Client: What stands out at this site on the UPF0102 protein KC900_00375, from an Omnitrophica bacterium?

Consultant: A loop leucine, next to a proline. Together they offer a greasy patch beside a helix, with an arginine on either flank.

Client: The target sequence is: MSSRSPVPGSGGVAEQLAAERLCQSGYVVREKNYRCPLGEIDIVAEDGDVLCFIEVKFRAGEQQGHPLEAITPAKRRTISLVALHYLQAYAVADDVTVRFDAVAVTLGEDSCEVQIVPGAFESSI

My starting binder is: NIIMLFQLHLRVTKGGEIVDVYIDVFIDENGQAILRIIYETEKGIDFQVDYPFDLADVDEVQRDMSSNAMDYYRDEGWTVEILKEKRYEQ

In silico complex, binder last:
């Protein structure tokens, strides 16, 4: 018997649902929860030839139908810095196109809504 | 001909390994606010970036970058020592 010691309930369920929806939409997930001293990125994935750095936004069911909050300037900065760290750490070629996406996950009592937002913000990295 | 606004030097240690982390915020010669991050090990510079940002965000940048670095190394079991933390003038 294998001991699983998950730390469930935080962003884990939302990130797993996001990763599944991304795969169903043709993305190939490279890594989840990339961390470095600059911060973290929830999902790194490929959409064809585009390397995508993806923020997962978890919302309670009471927020279904509300407008998605824009990713804040501070969060955009952190994600951009971590993406630069990722690109250097994996020696990603300079000509690879990068994009910053978001996935909104809303969990209700009887429903799950997952929305992919390609190009949720621009960055000049 | 730059204007230094903030400097942070962390020394983090774990199991005999030492990493020096430099987080500097300054205005460059063109008037652009720059966040400079350098990780240095005994082998030399491991990571370096100059990242432009909006000067209006300087206090938030200083706070976020400092806390992110310290939290990361503490979470990873490193001892964090602040060797320099200096805000020049606003």
């Amino acid at each position: 018997m294998s001991s699983r010691s998950p730390v469930p309930g935080s962003g884990g369920v939302a990130e797993q649902l996001a990763a599944e929806r991304l795969c169903q939409s043709g993305y190939v997930v490279r890594e989840k929860n990339y961390r470095c001293p600059l911060g973290e990125i929830d999902i790194v994935a490929e959409d064809g030839d585009v390397l995508c750095f993806i923020e997962v936004k978890f919302r309670a069911g009471e927020q279904q139908g509300h407008p998605l909050e824009a990713i804040t300037p501070a969060k955009r900065r952190t994600i951009s810095l971590v993406a630069l760290h990722y690109l250097q750490a994996y020696a990603v070629a300079d000509d690879v196109t990068v994009r910053f996406d978001a996935v909104a996950v809303t969990l209700g009592e009887d429903s799950c809504e997952v929305q992919i937002v390609p190009g949720a913000f621009e960055s000049s990295i | 001909n730059i204007i230094m606004l903030f400097q942070l030097h962390l020394r983090v240690t774990k199991g005999g390994e030492i990493v020096d982390v430099y987080i500097d915020v300054f205005i460059d010669e063109n008037g652009q606010a720059i966040l400079r991050i350098i990780y240095e090990t005994e082998k030399g510079i491991d990571f370096q970036v100059d990242y432009p940002f909006d000067l209006a965000d300087v206090d938030e940048v200083q706070r976020d970058m400092s806390s992110n670095a310290m939290d990361y190394y503490r979470d990873e079991g490193w001892t964090v020592e602040i060797l320099k933390e200096k805000r020049y003038e606003q």

Consultant: That pair is the target's P37 and L38, and the arginines are R35 and R77. Your binder faces them with strands 3 and 4 and helix 1. All structures and binding effects here come from computation, not measurement.

Client: What happens with binder mutations Y39F, F53M and Y72F?

Consultant: They are expected to help. F39 on strand 3 still meets the target's P37, L38 and H85, and F72 on helix 1 still covers R35, C36 and P37. Loop residue 53 gives up a faint touch on R77, while binder I37 and F47 gain target L81 and L84, respectively. Shedding hydroxyls may suit this greasy surface, though no mutation is isolated. This becomes the best design so far.

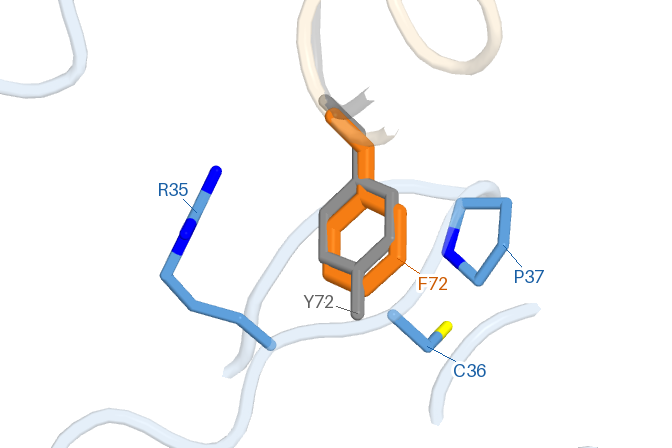
Y72F beside target R35, C36 and P37, with the old side chain gray, the new one orange and target residues blue. Here and below, any dashes link polar atoms that lie close in one sampled model; the text follows the consensus of the predictions, so the two can differ.

Client: On that design, what about F47W, F72M and Y73H?

Consultant: No real change is predicted, so they are not kept. W47 on strand 4 holds phenylalanine's contacts with target L38, L84, H85 and Q88, but M72 and H73 let go of P37. The binder shifts, and its V21 reaches P37 while D64 replaces D57 at target R77, perhaps compensating.

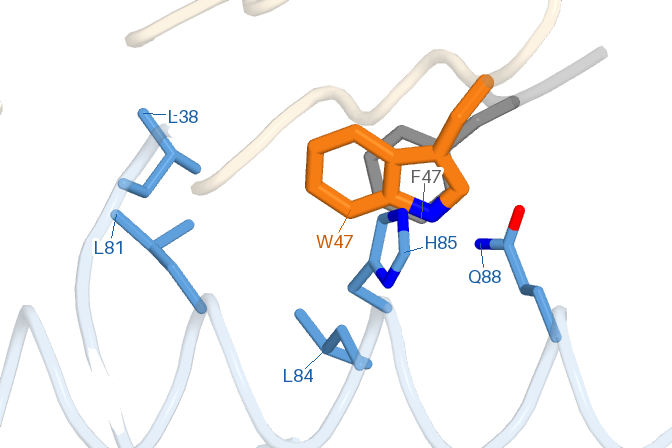
F47W among target L38, L81, L84, H85 and Q88.

Client: And E60D, V61L and Y73R, all in helix 1?

Consultant: That is a large predicted loss. The shorter D60 loses the salt bridge to target R77, although L61 still touches that arginine, and R73 leaves P37. The binder moves, trading D57's bridge for one from D64 and losing the F47 and N68 contacts with target L38.

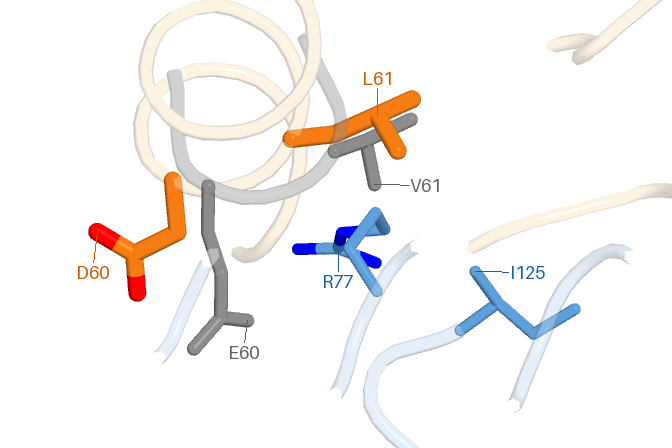
V61L and E60D near target R77 and I125, with the old binder laid onto the new pose.

Client: How do Q48Y, F72N and E76L fare?

Consultant: They are expected to hurt. Y48 gains a backbone hydrogen bond to target Q88, and N72 bonds to P37's backbone but stops covering R35 and C36. L76 cannot keep the salt bridge to R35. Binder N68 and A69 also lose their hydrogen bonds to the target loop, so the new bonds apparently fall short.

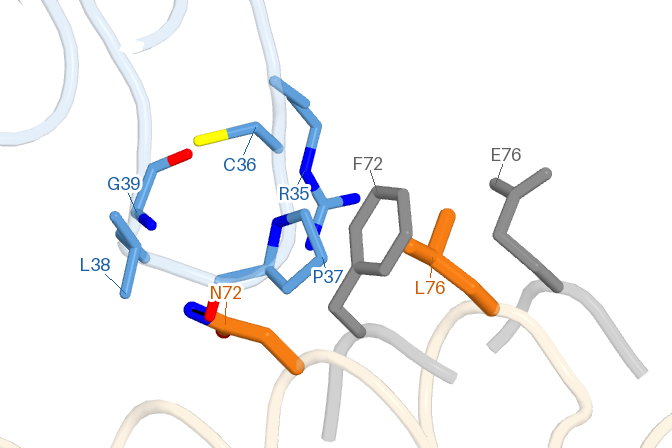
F72N and E76L beside target R35 through G39.

Client: What of I37L, N68V and D75E?

Consultant: The prediction is essentially unchanged. Binder L37 keeps target L38 but loses L81. V68 touches L38 without asparagine's hydrogen bond, and E75 preserves the salt bridge to R35. The first mutant remains the best design so far.

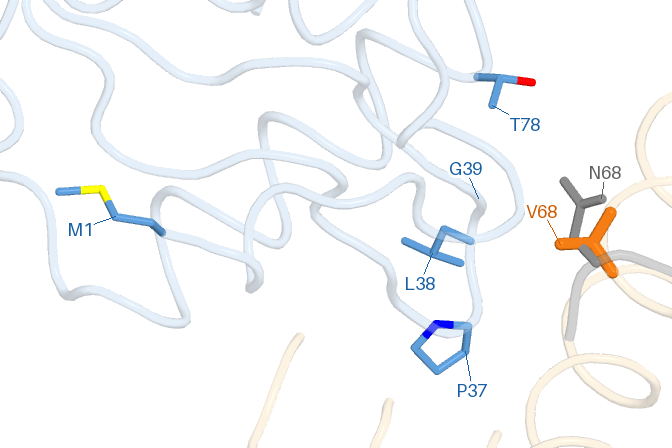
N68V near target M1, P37, L38, G39 and T78.

Client: Suppose the mutant has F47L, Y51W and D64G?

Consultant: Expect it to hurt badly, with no reliable placement on the target. Before, F47 and Y51 on strand 4 lay along the target helix, Y51 against R77, S80 and L81, while D64 only brushed A74 and R77. Resizing both rings might spoil the fit, and glycine can weaken a helix, but the cause is unresolved.

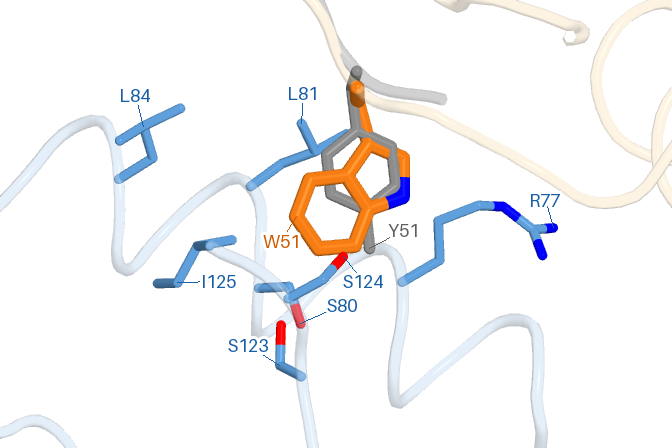
Y51W near target R77, S80, L81, L84 and S123 through I125.

Client: What about F47W with D71L and F72Y?

Consultant: Neither gain nor loss is predicted, so nothing carries forward. W47 keeps its neighbours and adds a hydrogen bond to target Q88, Y72 covers R35, C36 and P37 as before, and position 71 stays out of contact. Both aromatic positions seem to tolerate another ring.

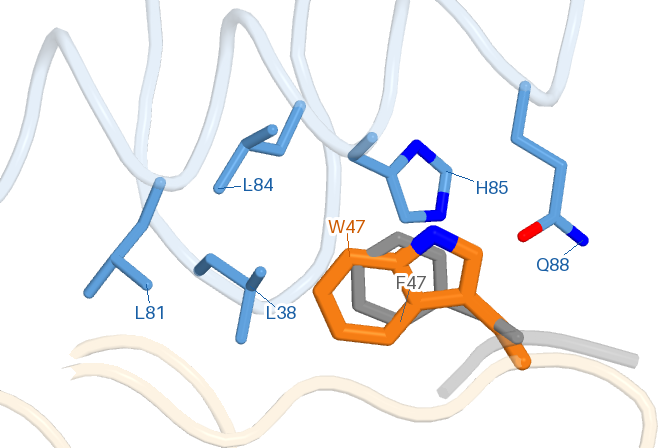
F47W against target L38, L81, L84, H85 and Q88.

Client: And F39I, M65R and N68Y?

Consultant: Those bring a predicted gain. In helix 1, methionine 65 touched only target L81; arginine keeps that contact and hydrogen-bonds to T78 and the backbone of L38. Y68 gives up asparagine's bond to that backbone but lies across L38, G39 and T78. Binder I39 retains only P37. Tying into both the target's loop and its helix plausibly explains the gain, though the mutations come together. This is now the best design so far.

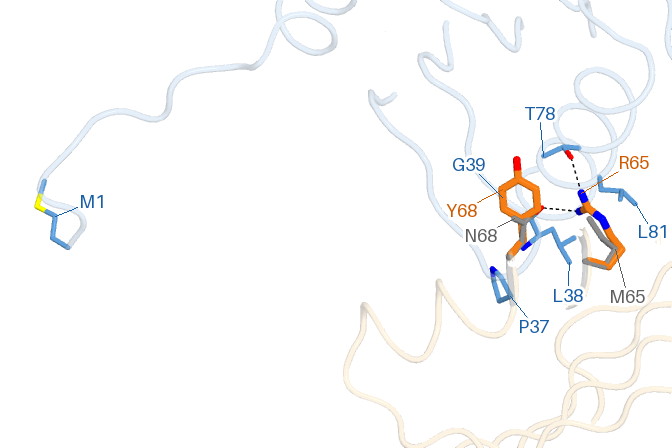
N68Y and M65R near target M1, P37, L38, G39, T78 and L81.

Client: From there, what do F47V, Y68S and E76N do?

Consultant: They are expected to hurt. V47 reaches only target H85. S68 bonds to the backbone of P37 and G39 but loses the ring's broad contact, and neutral N76 drops the bridge to R35. Small side chains probably cover too little here.

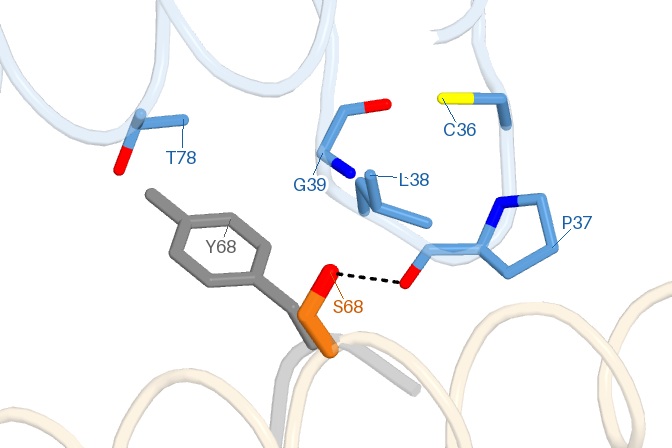
Y68S beside target C36, P37, L38, G39 and T78.

Client: How about Q48N, R65A and Y68L?

Consultant: A loss is predicted. N48 keeps the backbone bond to target Q88 that glutamine now makes. A65, however, loses all of arginine's contacts, and L68 touches only L38. Both release target T78, which may be the cost.

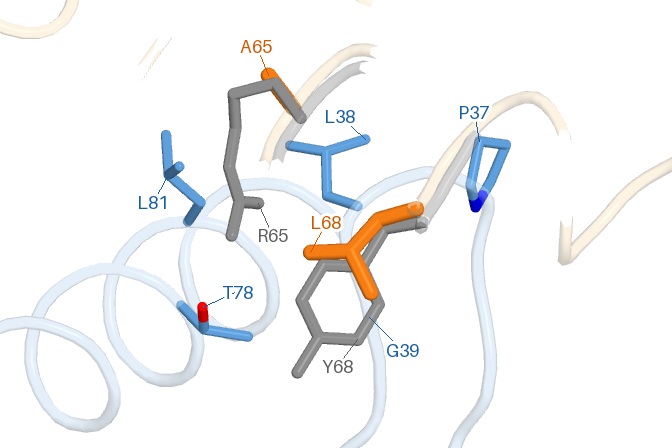
Y68L and R65A near target P37, L38, G39, T78 and L81.

Client: What follows from I37Q, D46S and E76F?

Consultant: A large predicted loss, with no trustworthy bound arrangement. Binder I37 sat against target L38 and L81, where polar glutamine would probably be unwelcome. F76 removes the charge that paired with R35, while D46 only grazed Q88. Their shares cannot be separated.

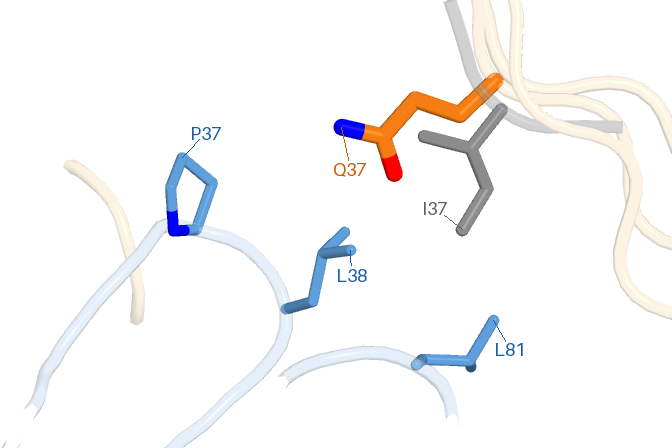
I37Q near target P37, L38 and L81, with the variant laid onto the earlier design's pose.

Client: And Q48H, R65T and Y73V?

Consultant: This mutant is expected to hurt considerably. H48 preserves the bond to target Q88, as a backbone contact can. T65 no longer reaches L38, T78 or L81, and V73 leaves P37, although binder V21 moves against it. Threonine and valine also favor helices poorly, which could contribute.

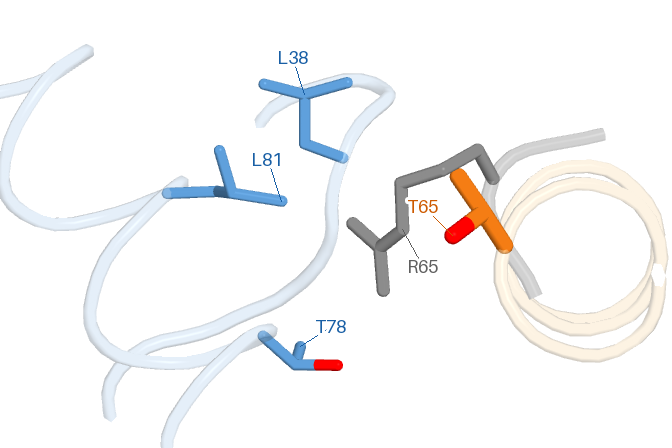
R65T near target L38, T78 and L81.

Client: What about Q48Y, Y68F and F72Y?

Consultant: The predicted result is level, and the best design so far stands. All three keep their contacts, including F68 with target L38, G39 and T78. At 68 and 72, the ring seems to matter more than the hydroxyl.

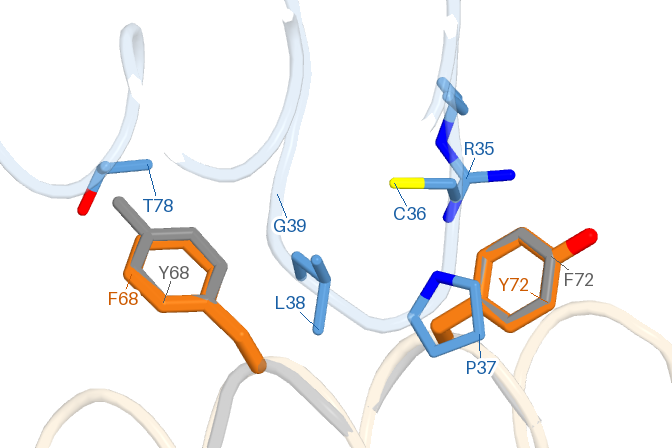
Y68F and F72Y beside target R35 through G39 and T78.

Client: How do I39Q, F47L and Q48N compare?

Consultant: The predicted loss is large. Binder Q39 scarcely reaches target P37, and L47 keeps H85 and Q88 but releases L38 and L84. N48 retains its bond. Binder Y68 also slips off T78, and A69 loses its backbone bond to P37. Thinner nonpolar cover over the loop is a likely reason.

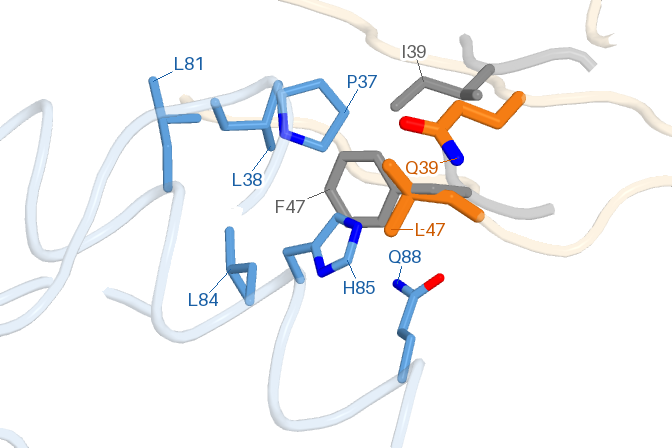
F47L and I39Q near target P37, L38, L81, L84, H85 and Q88.

Client: Suppose I make D57K, Y68W and A69I?

Consultant: They are expected to hurt a great deal. K57, in a binder loop, replaces the salt bridge to target R77 with a like charge. W68 trades target G39 for L81, and I69 touches L38 but loses alanine's backbone bond to P37. The extra bulk may prevent a close approach to the target loop.

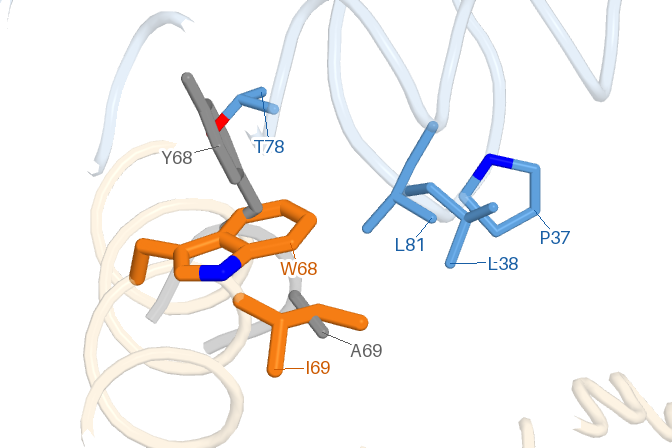
Y68W and A69I near target P37, L38, T78 and L81, with the old binder laid onto the new pose.

Client: What about F47Y, E60Y and V61A?

Consultant: Together they give a predicted loss. Y47 keeps its contacts and adds a hydrogen bond to target L81's backbone, and A61 still touches R77. But Y60 cannot form a salt bridge with R77, binder D57 loses its bridge too, and R65 releases T78. Leaving R77 without its acidic partners may outweigh the new bond.

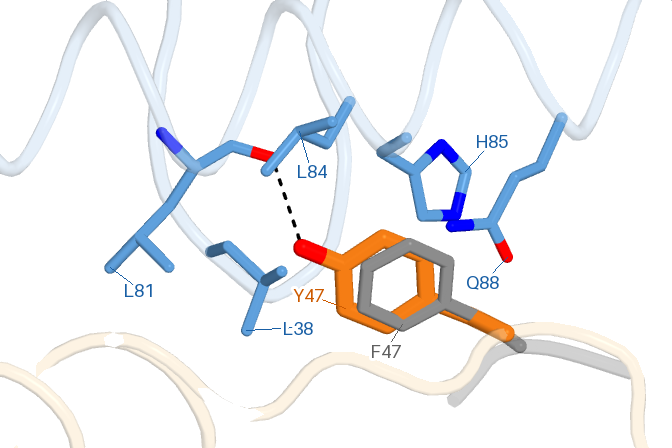
F47Y among target L38, L81, L84, H85 and Q88.

Client: And L35W, R65M and Y73V?

Consultant: They are expected to hurt severely. Binder W35 on strand 3 touches target L81, as leucine did. M65 cannot make arginine's hydrogen bonds and here misses even L81, while V73 leaves P37. Binder Y68 also loses L38, and A69 its bond to P37, suggesting a looser hold on the whole loop.

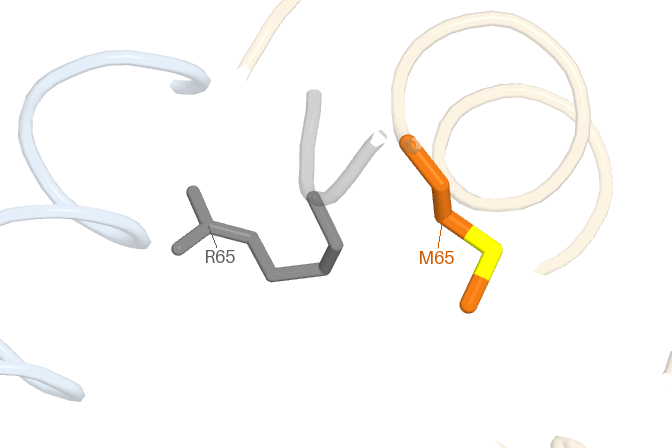
R65M, with the old binder laid onto the new pose and no target residue close enough to draw.

Client: What do D57E, E60K and E76Y do?

Consultant: The prediction is a loss. E57 keeps its bridge to target R77, but K60 loses the other, and Y76 only skims R35. Binder Y68 gains a hydrogen bond to R35 while leaving T78. Removing an acid from beside each arginine probably costs more than that returns.

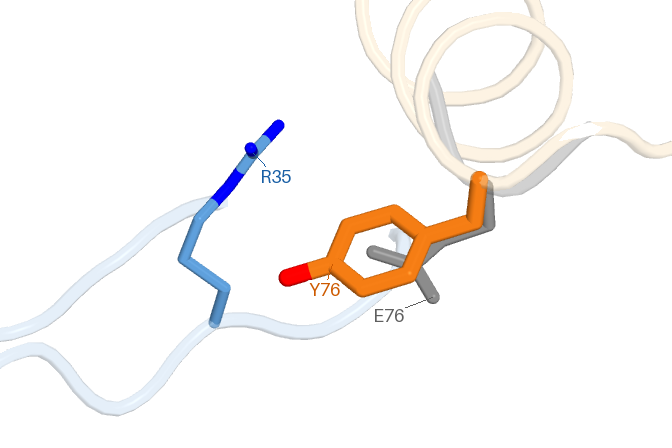
E76Y beside target R35.

Client: Which design comes out best overall?

Consultant: The one carrying Y39I, F53M, M65R, N68Y and Y72F relative to the start. It shows a large predicted gain, and its modelled interface is confident.

Its sequence is: NIIMLFQLHLRVTKGGEIVDVYIDVFIDENGQAILRIIIETEKGIDFQVDYPMDLADVDEVQRDRSSYAMDFYRDEGWTVEILKEKRYEQ

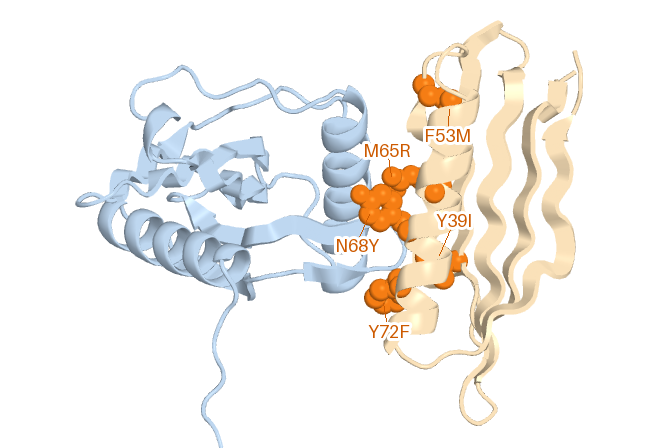
The final complex, with the target pale blue, the binder pale orange and side chains that differ from the start as orange spheres.

Client: So what does this target want from a binder?

Consultant: The predictions favor nonpolar cover over its P37 and L38 and the adjoining helix, flanked by acids. On the binder's strands, that means hydrophobic residues at 37 and 39, phenylalanine or tryptophan at 47, and Y51. Position 48 is permissive because it bonds through its backbone.

In helix 1, they favor R65 for hydrogen bonds to target L38 and T78, tyrosine or phenylalanine at 68 and 72, and a small A69. Y73 is worth keeping, though one mutant with histidine there holds level. Acids at binder 57 and 60 pair with target R77, and those at 75 and 76 with R35.

They disfavor glutamine at 37 or 39, shrinking 47, replacing R65, and removing or reversing those charges. Since mutations come in groups, each preference is an inference.